# Substitutions in an antibody against a PqqD family protein

The starting design is an antibody Fv with a heavy chain (HC) and a light chain (LC). Its target is an HPr-rel-A system PqqD family protein from Ornithinimicrobium, or possibly one domain of it.

Target: MSGAGDAKEQTSTWQRDPAWGVADRPEEGDHGGRVYVAPLDTGIIHVLAGPAAVVCRGALAGHDVDAIREVAARELDVERDDVDPAAVRELLDELVSMGLLRRG

Starting design: VH: EVQLLESGGGLVQPGGSLRLSCAASGFLFSLHSMSWVRQAPGKGLEWVSTISASGRKTYDAESVKGRFTISRDNSKNTLYLQMNSLRAEDTAVYYCAKRTSEERDGRLTYKLDPWGQGTLVTVSS VL: QSALTQPRSVSGSPGQSVTISCTGTRSNIGGDYSISWYQQHPGKAPKVIIYDVSKRASGVPDRFSGSKSGNTASLTISGLQAEDEADYYCSASNEKYVLFGGGTKVTVL

Modelled complex:
């Protein structure tokens, strides 16, 4: 959170921007699989792996941060407390900044 | 058990460079932001730099901006601090620290937990 | 010098209480910065003892308590013991910045 403490409604869910395509490969690589994302107009592919893939997958499923942490802990075989909520929100903010996700 | 092990400290002349490393284990390194904090001999704690979990965002104290660069390699579970243009006032024990958060009422709170044991950097002519 | 102001030292006898103040501004302590306290014994790394104003870190005895009022955070050590002799740092942080006080040496008489 920034130092400007906004008392507004905290973003609780996210949606895929329809200008982007997504291909989810949970079986690829090591823990967490991979998620391939691309803007439909350029076709430039971005690859999300491991914890980033799991967080992205949860957001695309409409989960809030608590549910994302729970799913990620299970998929990555760690305790829920090991899935840091600030890090989850930072990853989601990056995906919003990139254009893949919209705040719900 | 979470472990943070700093290395790379030593004696360097003013104007010189050093690269510090912090080997991390026992937690999901790629899902935690990390900080460097230093302590000059006999002095208090001074924040140096913070890097986001992904490594894409960094924040530096004004005293080191432009001279120090924090970075991370999530595939190696390692945090780095590249220190250039070193000055005598940079002499300190450098700690790496794991930034841990909790969410309460939709609001994040932070702490540095745990800290490594530190590595001494001495800048002297 | 330090962004947050702490007394240089406080002292007490075993079993007594001591309180360490940490004064900042409306934009940090008085605002929504996350407030924590770190204990450092000589030659050792700092260790978090209090976070989110008043929550004790795992393994920290309940004789340590934290509070805040206005622009001032406070750490109280009740039932002072010899092992509490250490330096104590307050900290206020947000997503970007980490502020520390200058530190307070606690002496057990």
């Amino acid at each position: 959170m920034s130092g400007a403490g906004d008392a507004k409604e905290q973003t609780s869910t996210w949606q895929r921007d329809p200008a982007w395509g997504v291909a989810d490969r949970p079986e690829e690589g090591d823990h967490g699989g991979r998620v391939y994302v691309a803007p439909l107009d350029t076709g430039i592919i971005h690859v999300l792996a491991g914890p980033a893939a799991v967080v992205c997958r949860g957001a695309l499923a409409g989960h809030d941060v608590d549910a994302i942490r729970e799913v990620a802990a299970r998929e990555l075989d760690v305790e829920r407390d090991d899935v840091d909520p600030a890090a989850v929100r930072e990853l989601l903010d990056e995906l919003v900044s990139m254009g893949l996700l919209r705040r719900g | 058990e979470v472990q943070l092990l700093e290395s790379g400290g030593g004696l360097v002349q003013p104007g010189g460079s050093l690269r510090l490393s912090c080997a991390a284990s026992g937690f999901l390194f790629s899902l935690h932001s990390m900080s460097w904090v230093r302590q000059a001999p006999g002095k208090g704690l001074e924040w140096v730099s913070t890097i986001s979990a992904s490594g894409r965002k960094t924040y530096d104290a004004e005293s080191v901006k432009g001279r120090f660069t924090i970075s991370r390699d999530n595939s190696k579970n390692t945090l780095y601090l590249q220190m250039n243009s070193l000055r005598a006032e940079d002499t300190a024990v450098y700690y790496c620290a794991k930034r841990t958060s909790e969410e309460r009422d939709g609001r994040l709170t932070y702490k540095l937990d745990p800290w490594g044991q530190g590595t001494l950097v001495t800048v002297s002519s | 010098q330090s962004a947050l102001t702490q007394p240089r030292s406080v002292s007490g006898s075993p079993g007594q209480s001591v309180t360490i103040s940490c004064t900042g501004t409306r934009s940090n302590i008085g605002g929504d910065y996350s407030i924590s306290w770190y204990q450092q014994h000589p030659g050792k790394a700092p260790k978090v003892i209090i976070y989110d104003v008043s929550k004790r870190a795992s393994g920290v005895p309940d004789r340590f308590s934290g509070s805040k009022s206005g622009n001032t955070a406070s750490l109280t050590i009740s039932g002072l013991q010899a092992e509490d002799e250490a330096d104590y740092y307050c900290s206020a942080s947000n997503e970007k910045y980490v502020l520390f006080g200058g530190g307070t040496k606690v002496t057990v008489l």

Numbering runs sequentially along each chain, and residues without an HC or LC label belong to the target. All structures and binding changes here are computed rather than measured.

In CDR-H1, HC Leu28 rests against Val78, HC Leu31 against Pro51, Val83 and Ala87, and HC His32 against Asp82 and Asp84. In CDR-H2, HC Ser54 and HC Arg56 make polar contacts with Glu94. In CDR-H3, HC Ser101 hydrogen-bonds to Asp84 and Ala86, HC Glu103 pairs with Arg89, and HC Leu108 covers Pro85 and Ala86.

Each candidate is compared with the parent sequence, the best design so far.

## HC Y110R

How does predicted affinity change with HC Y110R? It falls. In CDR-H3, HC Tyr110 only grazes Ala86, whereas arginine forms a salt bridge with Asp6. The contacts don't explain the decline, but a new charge pair evidently guarantees no gain.

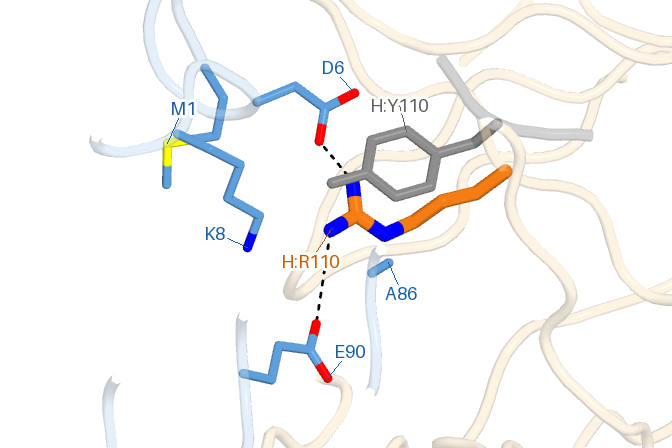
HC Y110R near target Asp6 and Ala86, with the old side chain gray, the new one orange and target residues blue. Only one of the repeated predictions is pictured each time, with dashes for its possible hydrogen bonds; the description keeps to bonds found in a majority of the models.

## HC L108V

Is HC L108V an upgrade? No, it is a large predicted downgrade. HC Leu108 lies against Pro85 and Ala86, and with valine the antibody cannot be placed reliably. The shorter side chain probably fails to reach this nonpolar patch.

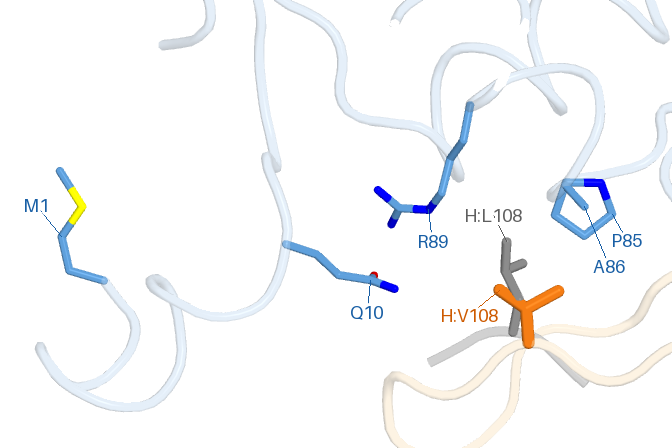
HC L108V with target Pro85, Ala86 and Arg89.

## LC Y33I

Would LC Y33I be worth keeping? Not especially, since predicted binding barely changes. Neither tyrosine nor isoleucine at this CDR-L1 position makes lasting contact with the target, so the parent sequence stays.

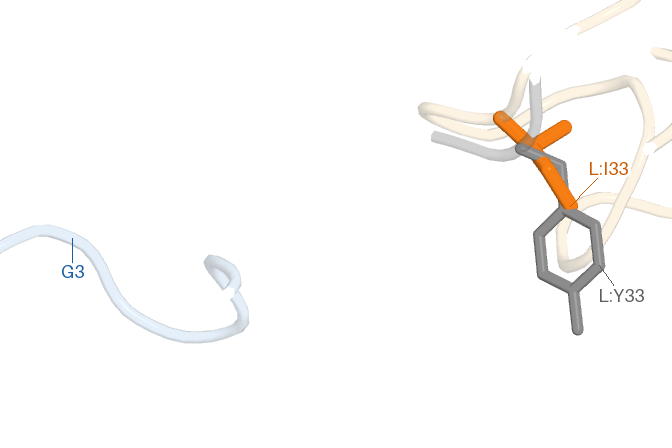
LC Y33I with target Gly3.

## HC S30E and HC E103L

Does the candidate with HC S30E and HC E103L retain less affinity than the parent sequence? No, it is predicted to hold more. HC Glu30 leans on Pro51, which serine only brushed. HC Leu103 gives up the Arg89 salt bridge but keeps contact with Pro85, reaches Val65 and removes a negative charge beside Asp66. The backbone of HC Gly106 now hydrogen-bonds to Arg89.

Less repulsion and more nonpolar contact plausibly help, though neither substitution can be credited alone. Both enter the parent sequence.

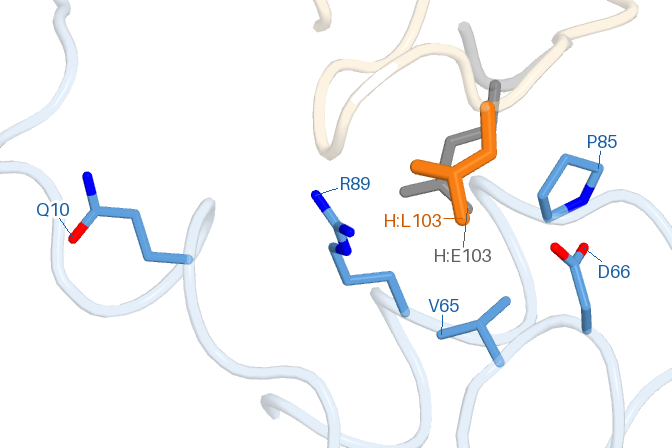
HC E103L with target Val65, Asp66, Pro85 and Arg89.

## HC H32R and HC L108V

How does HC H32R with HC L108V look for binding? Very poor, as predicted binding deteriorates sharply. The parent sequence sets HC His32 against Asp82 and Asp84 and HC Leu108 against Pro85 and Ala86, but this candidate has no dependable placement. Arginine might suit the aspartates, yet HC L108V was already damaging alone, so arginine's effect remains unknown.

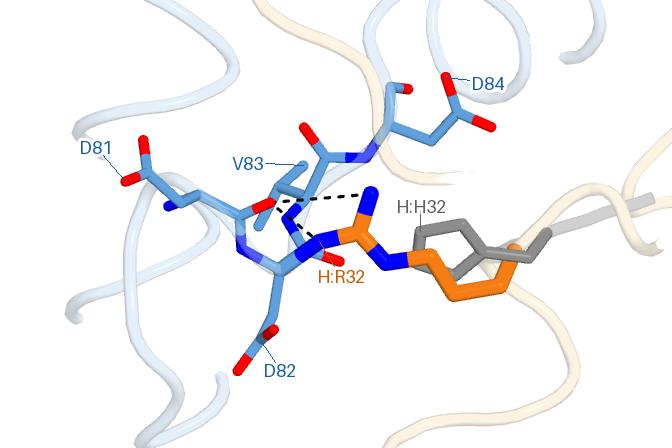
HC H32R with target Asp81, Asp82, Val83 and Asp84.

## HC G106L

What happens to binding when the antibody carries HC G106L? It is predicted to weaken. Leucine keeps the backbone hydrogen bond to Arg89 and adds contact with Gln10 and Ser12, while HC Ser54 gains a hydrogen bond to Glu90. These additions don't account for the loss; perhaps CDR-H3 needs glycine's flexibility here.

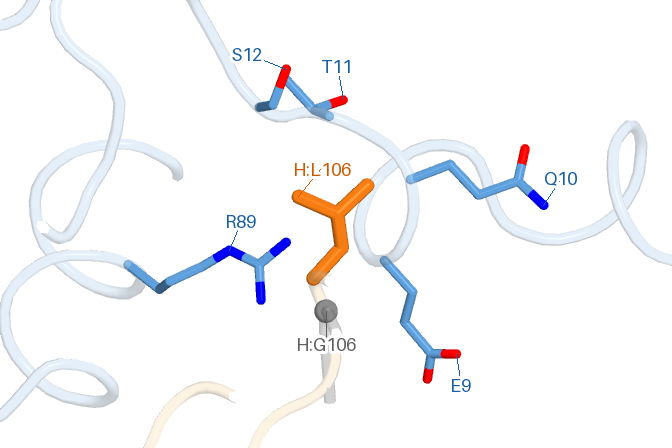
HC G106L with target Gln10, Ser12 and Arg89.

## HC R99K and HC S101L

How does predicted affinity respond to HC R99K with HC S101L? It falls steeply. HC Arg99 only skims Asp84, while HC Ser101 hydrogen-bonds to Asp84 and the backbone of Ala86. With lysine and leucine, the binding arrangement becomes uncertain. Losing the serine hydroxyl is a plausible cause, but this pair cannot separate the two effects.

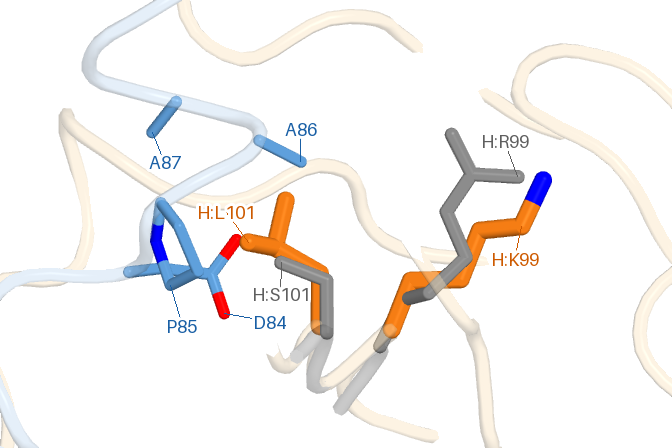
HC S101L and HC R99K, overlaid on the parent sequence's pose, with target Asp84, Pro85, Ala86 and Ala87.

## HC L28K

Is HC L28K an upgrade? No, the prediction is a severe downgrade. HC Leu28 meets Val78 in a target loop, and with lysine no convincing complex emerges. Despite the target's many acidic residues, this spot seems to call for a nonpolar partner.

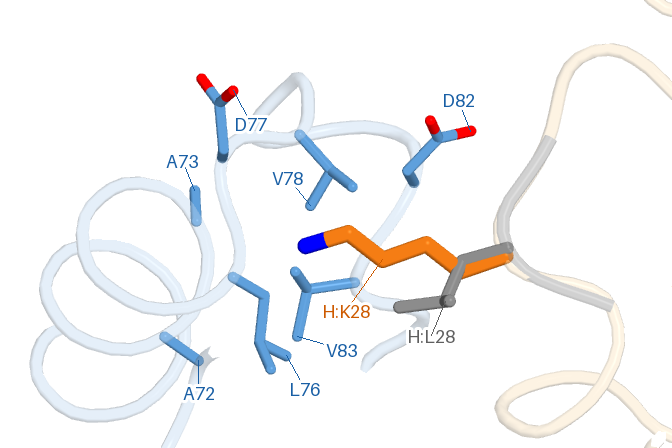
HC L28K, overlaid on the parent sequence's pose, with target Leu76, Asp77, Val78 and Val83.

## HC G26P and HC A53G

Would HC G26P and HC A53G be worth adopting together? No, predicted binding declines. HC position 26 has no persistent target contact as either glycine or proline. HC Gly53 keeps alanine's backbone hydrogen bond to Glu90, but the salt bridge from HC Arg56 to Glu94 disappears. Glycine may loosen CDR-H2, or proline may reshape CDR-H1.

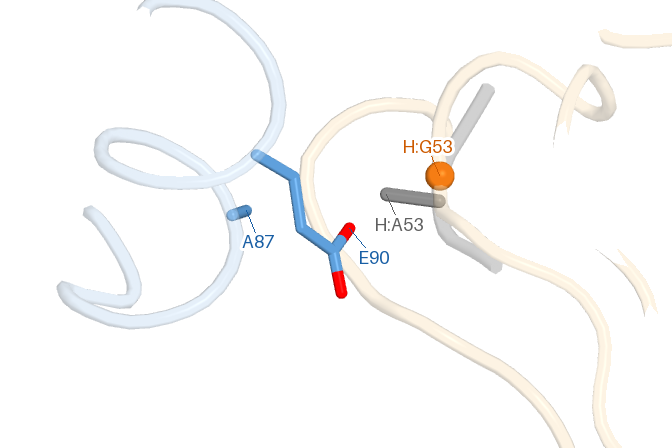
HC A53G with target Ala87 and Glu90.

## HC L28F and HC S101G

Does the candidate with HC L28F and HC S101G retain less affinity than the parent sequence? Yes, it is predicted to retain far less, and its position on the target is unclear. Phenylalanine is bulkier than the leucine touching Val78, and glycine lacks the hydroxyl that serine offers Asp84 and Ala86. Either could be responsible.

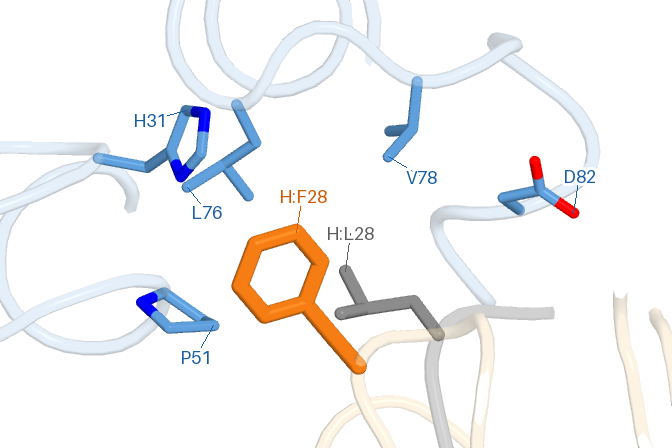
HC L28F with target Pro51, Leu76, Val78 and Asp82.

## HC F27Q and HC S101R

How does HC F27Q with HC S101R look for binding? Poor, with a large predicted loss and no trustworthy pose. HC Phe27 makes only glancing contact with Asp82, though it may support CDR-H1. Arginine again removes the hydroxyl of HC Ser101, a recurring suspect that has so far changed only alongside other residues.

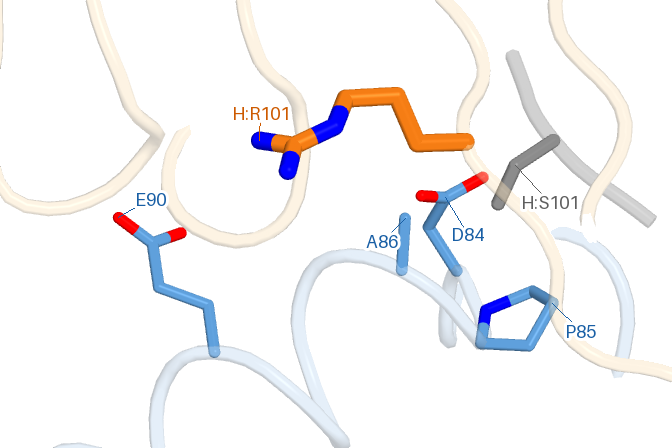
HC S101R, overlaid on the parent sequence's pose, with target Asp84, Pro85, Ala86 and Glu90.

## HC R99K

What happens to binding with HC R99K alone? It is predicted to improve. Lysine, like arginine, hardly reaches Asp84, but HC Ser54 gains backbone and side-chain hydrogen bonds to Glu90. The benefit may therefore be indirect, through how the loops settle. Lysine joins the parent sequence, and the result points to HC S101L as the problem in the earlier pairing.

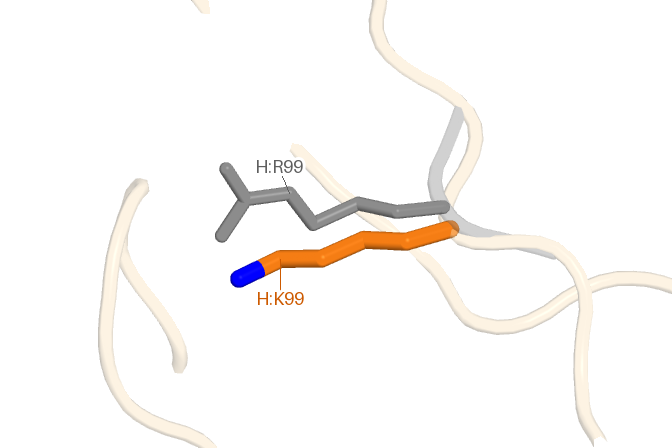
HC R99K, with no target residue close enough to be drawn.

## HC S52D

How does HC S52D change predicted affinity? It lowers it. In CDR-H2, HC Ser52 hydrogen-bonds to Glu90. Aspartate still touches Glu90 but replaces that bond with a meeting of negative charges, which probably repel.

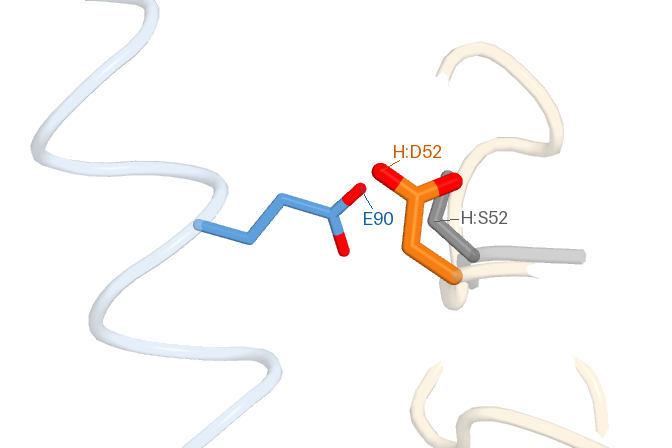
HC S52D with target Glu90.

## HC S101R

Is HC S101R an upgrade on its own? No, it is a major predicted downgrade. Serine's hydrogen bonds to Asp84 and Ala86 give way to a complex that cannot be modelled with confidence, even though arginine's charge complements aspartate. Together with the leucine and glycine candidates, this suggests a need for a small hydrogen-bonding side chain where the target's loop enters a helix.

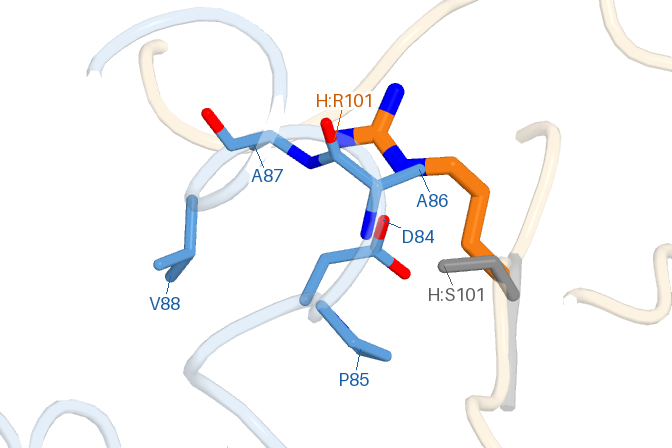
HC S101R, overlaid on the parent sequence's pose, with target Asp84, Pro85, Ala86 and Ala87.

## HC S54T

Would HC S54T be worth keeping? Yes, predicted binding improves. HC Ser54 hydrogen-bonds to Glu90 and Glu94. Threonine drops the bond to Glu94 but keeps the backbone and side-chain bonds to Glu90 and fits more snugly against it, probably through its extra methyl group. It is carried into the parent sequence.

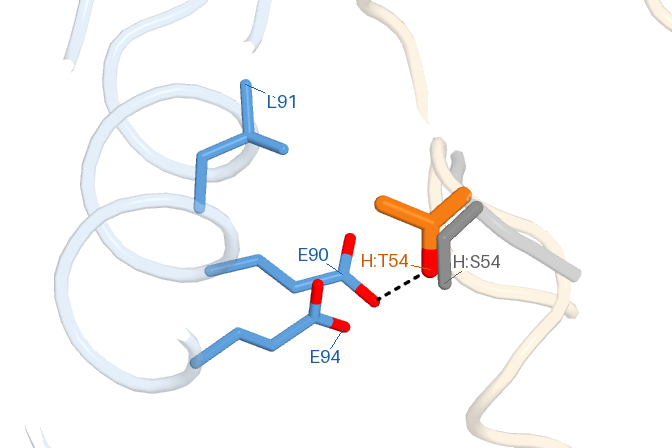
HC S54T with target Glu90, Leu91 and Glu94.

## HC R104K

Does the HC R104K candidate retain less affinity than the parent sequence? No, it is predicted to retain about the same. Neither arginine nor lysine at this CDR-H3 position engages the target consistently, and arginine stays.

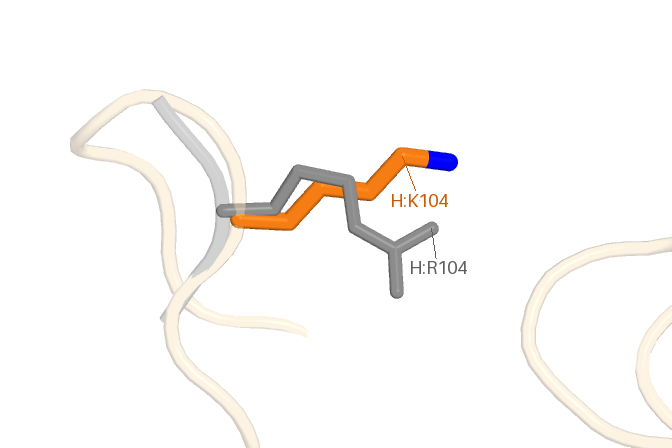
HC R104K, with no target residue close enough to be drawn.

## The resulting design

The best design carries HC S30E, HC R99K, HC E103L and HC S54T. Its interface is modelled with confidence, and its predicted binding is far better than that of the starting design.

Final design: VH: EVQLLESGGGLVQPGGSLRLSCAASGFLFELHSMSWVRQAPGKGLEWVSTISATGRKTYDAESVKGRFTISRDNSKNTLYLQMNSLRAEDTAVYYCAKKTSELRDGRLTYKLDPWGQGTLVTVSS VL: QSALTQPRSVSGSPGQSVTISCTGTRSNIGGDYSISWYQQHPGKAPKVIIYDVSKRASGVPDRFSGSKSGNTASLTISGLQAEDEADYYCSASNEKYVLFGGGTKVTVL

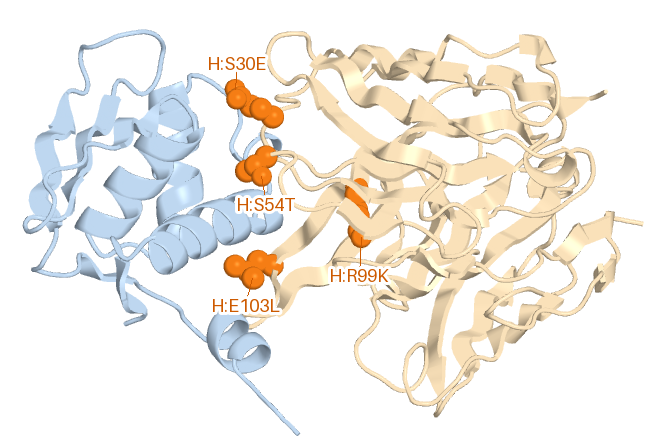
The whole final complex, with the target pale blue, the antibody pale orange and side chains that differ from the start as orange spheres.

## What this target wants

The predictions favor a heavy-chain interface centered on the target's Asp84 loop and the helix after it. The clearest requirements are the small hydroxyl-bearing HC Ser101 at Asp84 and Ala86, HC Leu108 over Pro85 and Ala86, and HC Leu28 against Val78. HC Leu31 and HC His32 also line this surface, though neither was changed alone.

Along the helix, the predictions favor neutral hydroxyls facing Glu90, from HC Ser52 and HC Thr54, with HC Arg56 pairing with Glu94. They also favor HC Lys99, flexible HC Gly106, and the combination of HC Glu30 at Pro51 with HC Leu103 at Val65 and Pro85.

They disfavor replacing HC Ser101, shortening HC Leu108, putting lysine at HC position 28 or placing aspartate beside Glu90. Extra contacts near the target's N-terminus come with weaker predicted binding, and the substitutions at LC Tyr33 and HC Arg104 make little difference.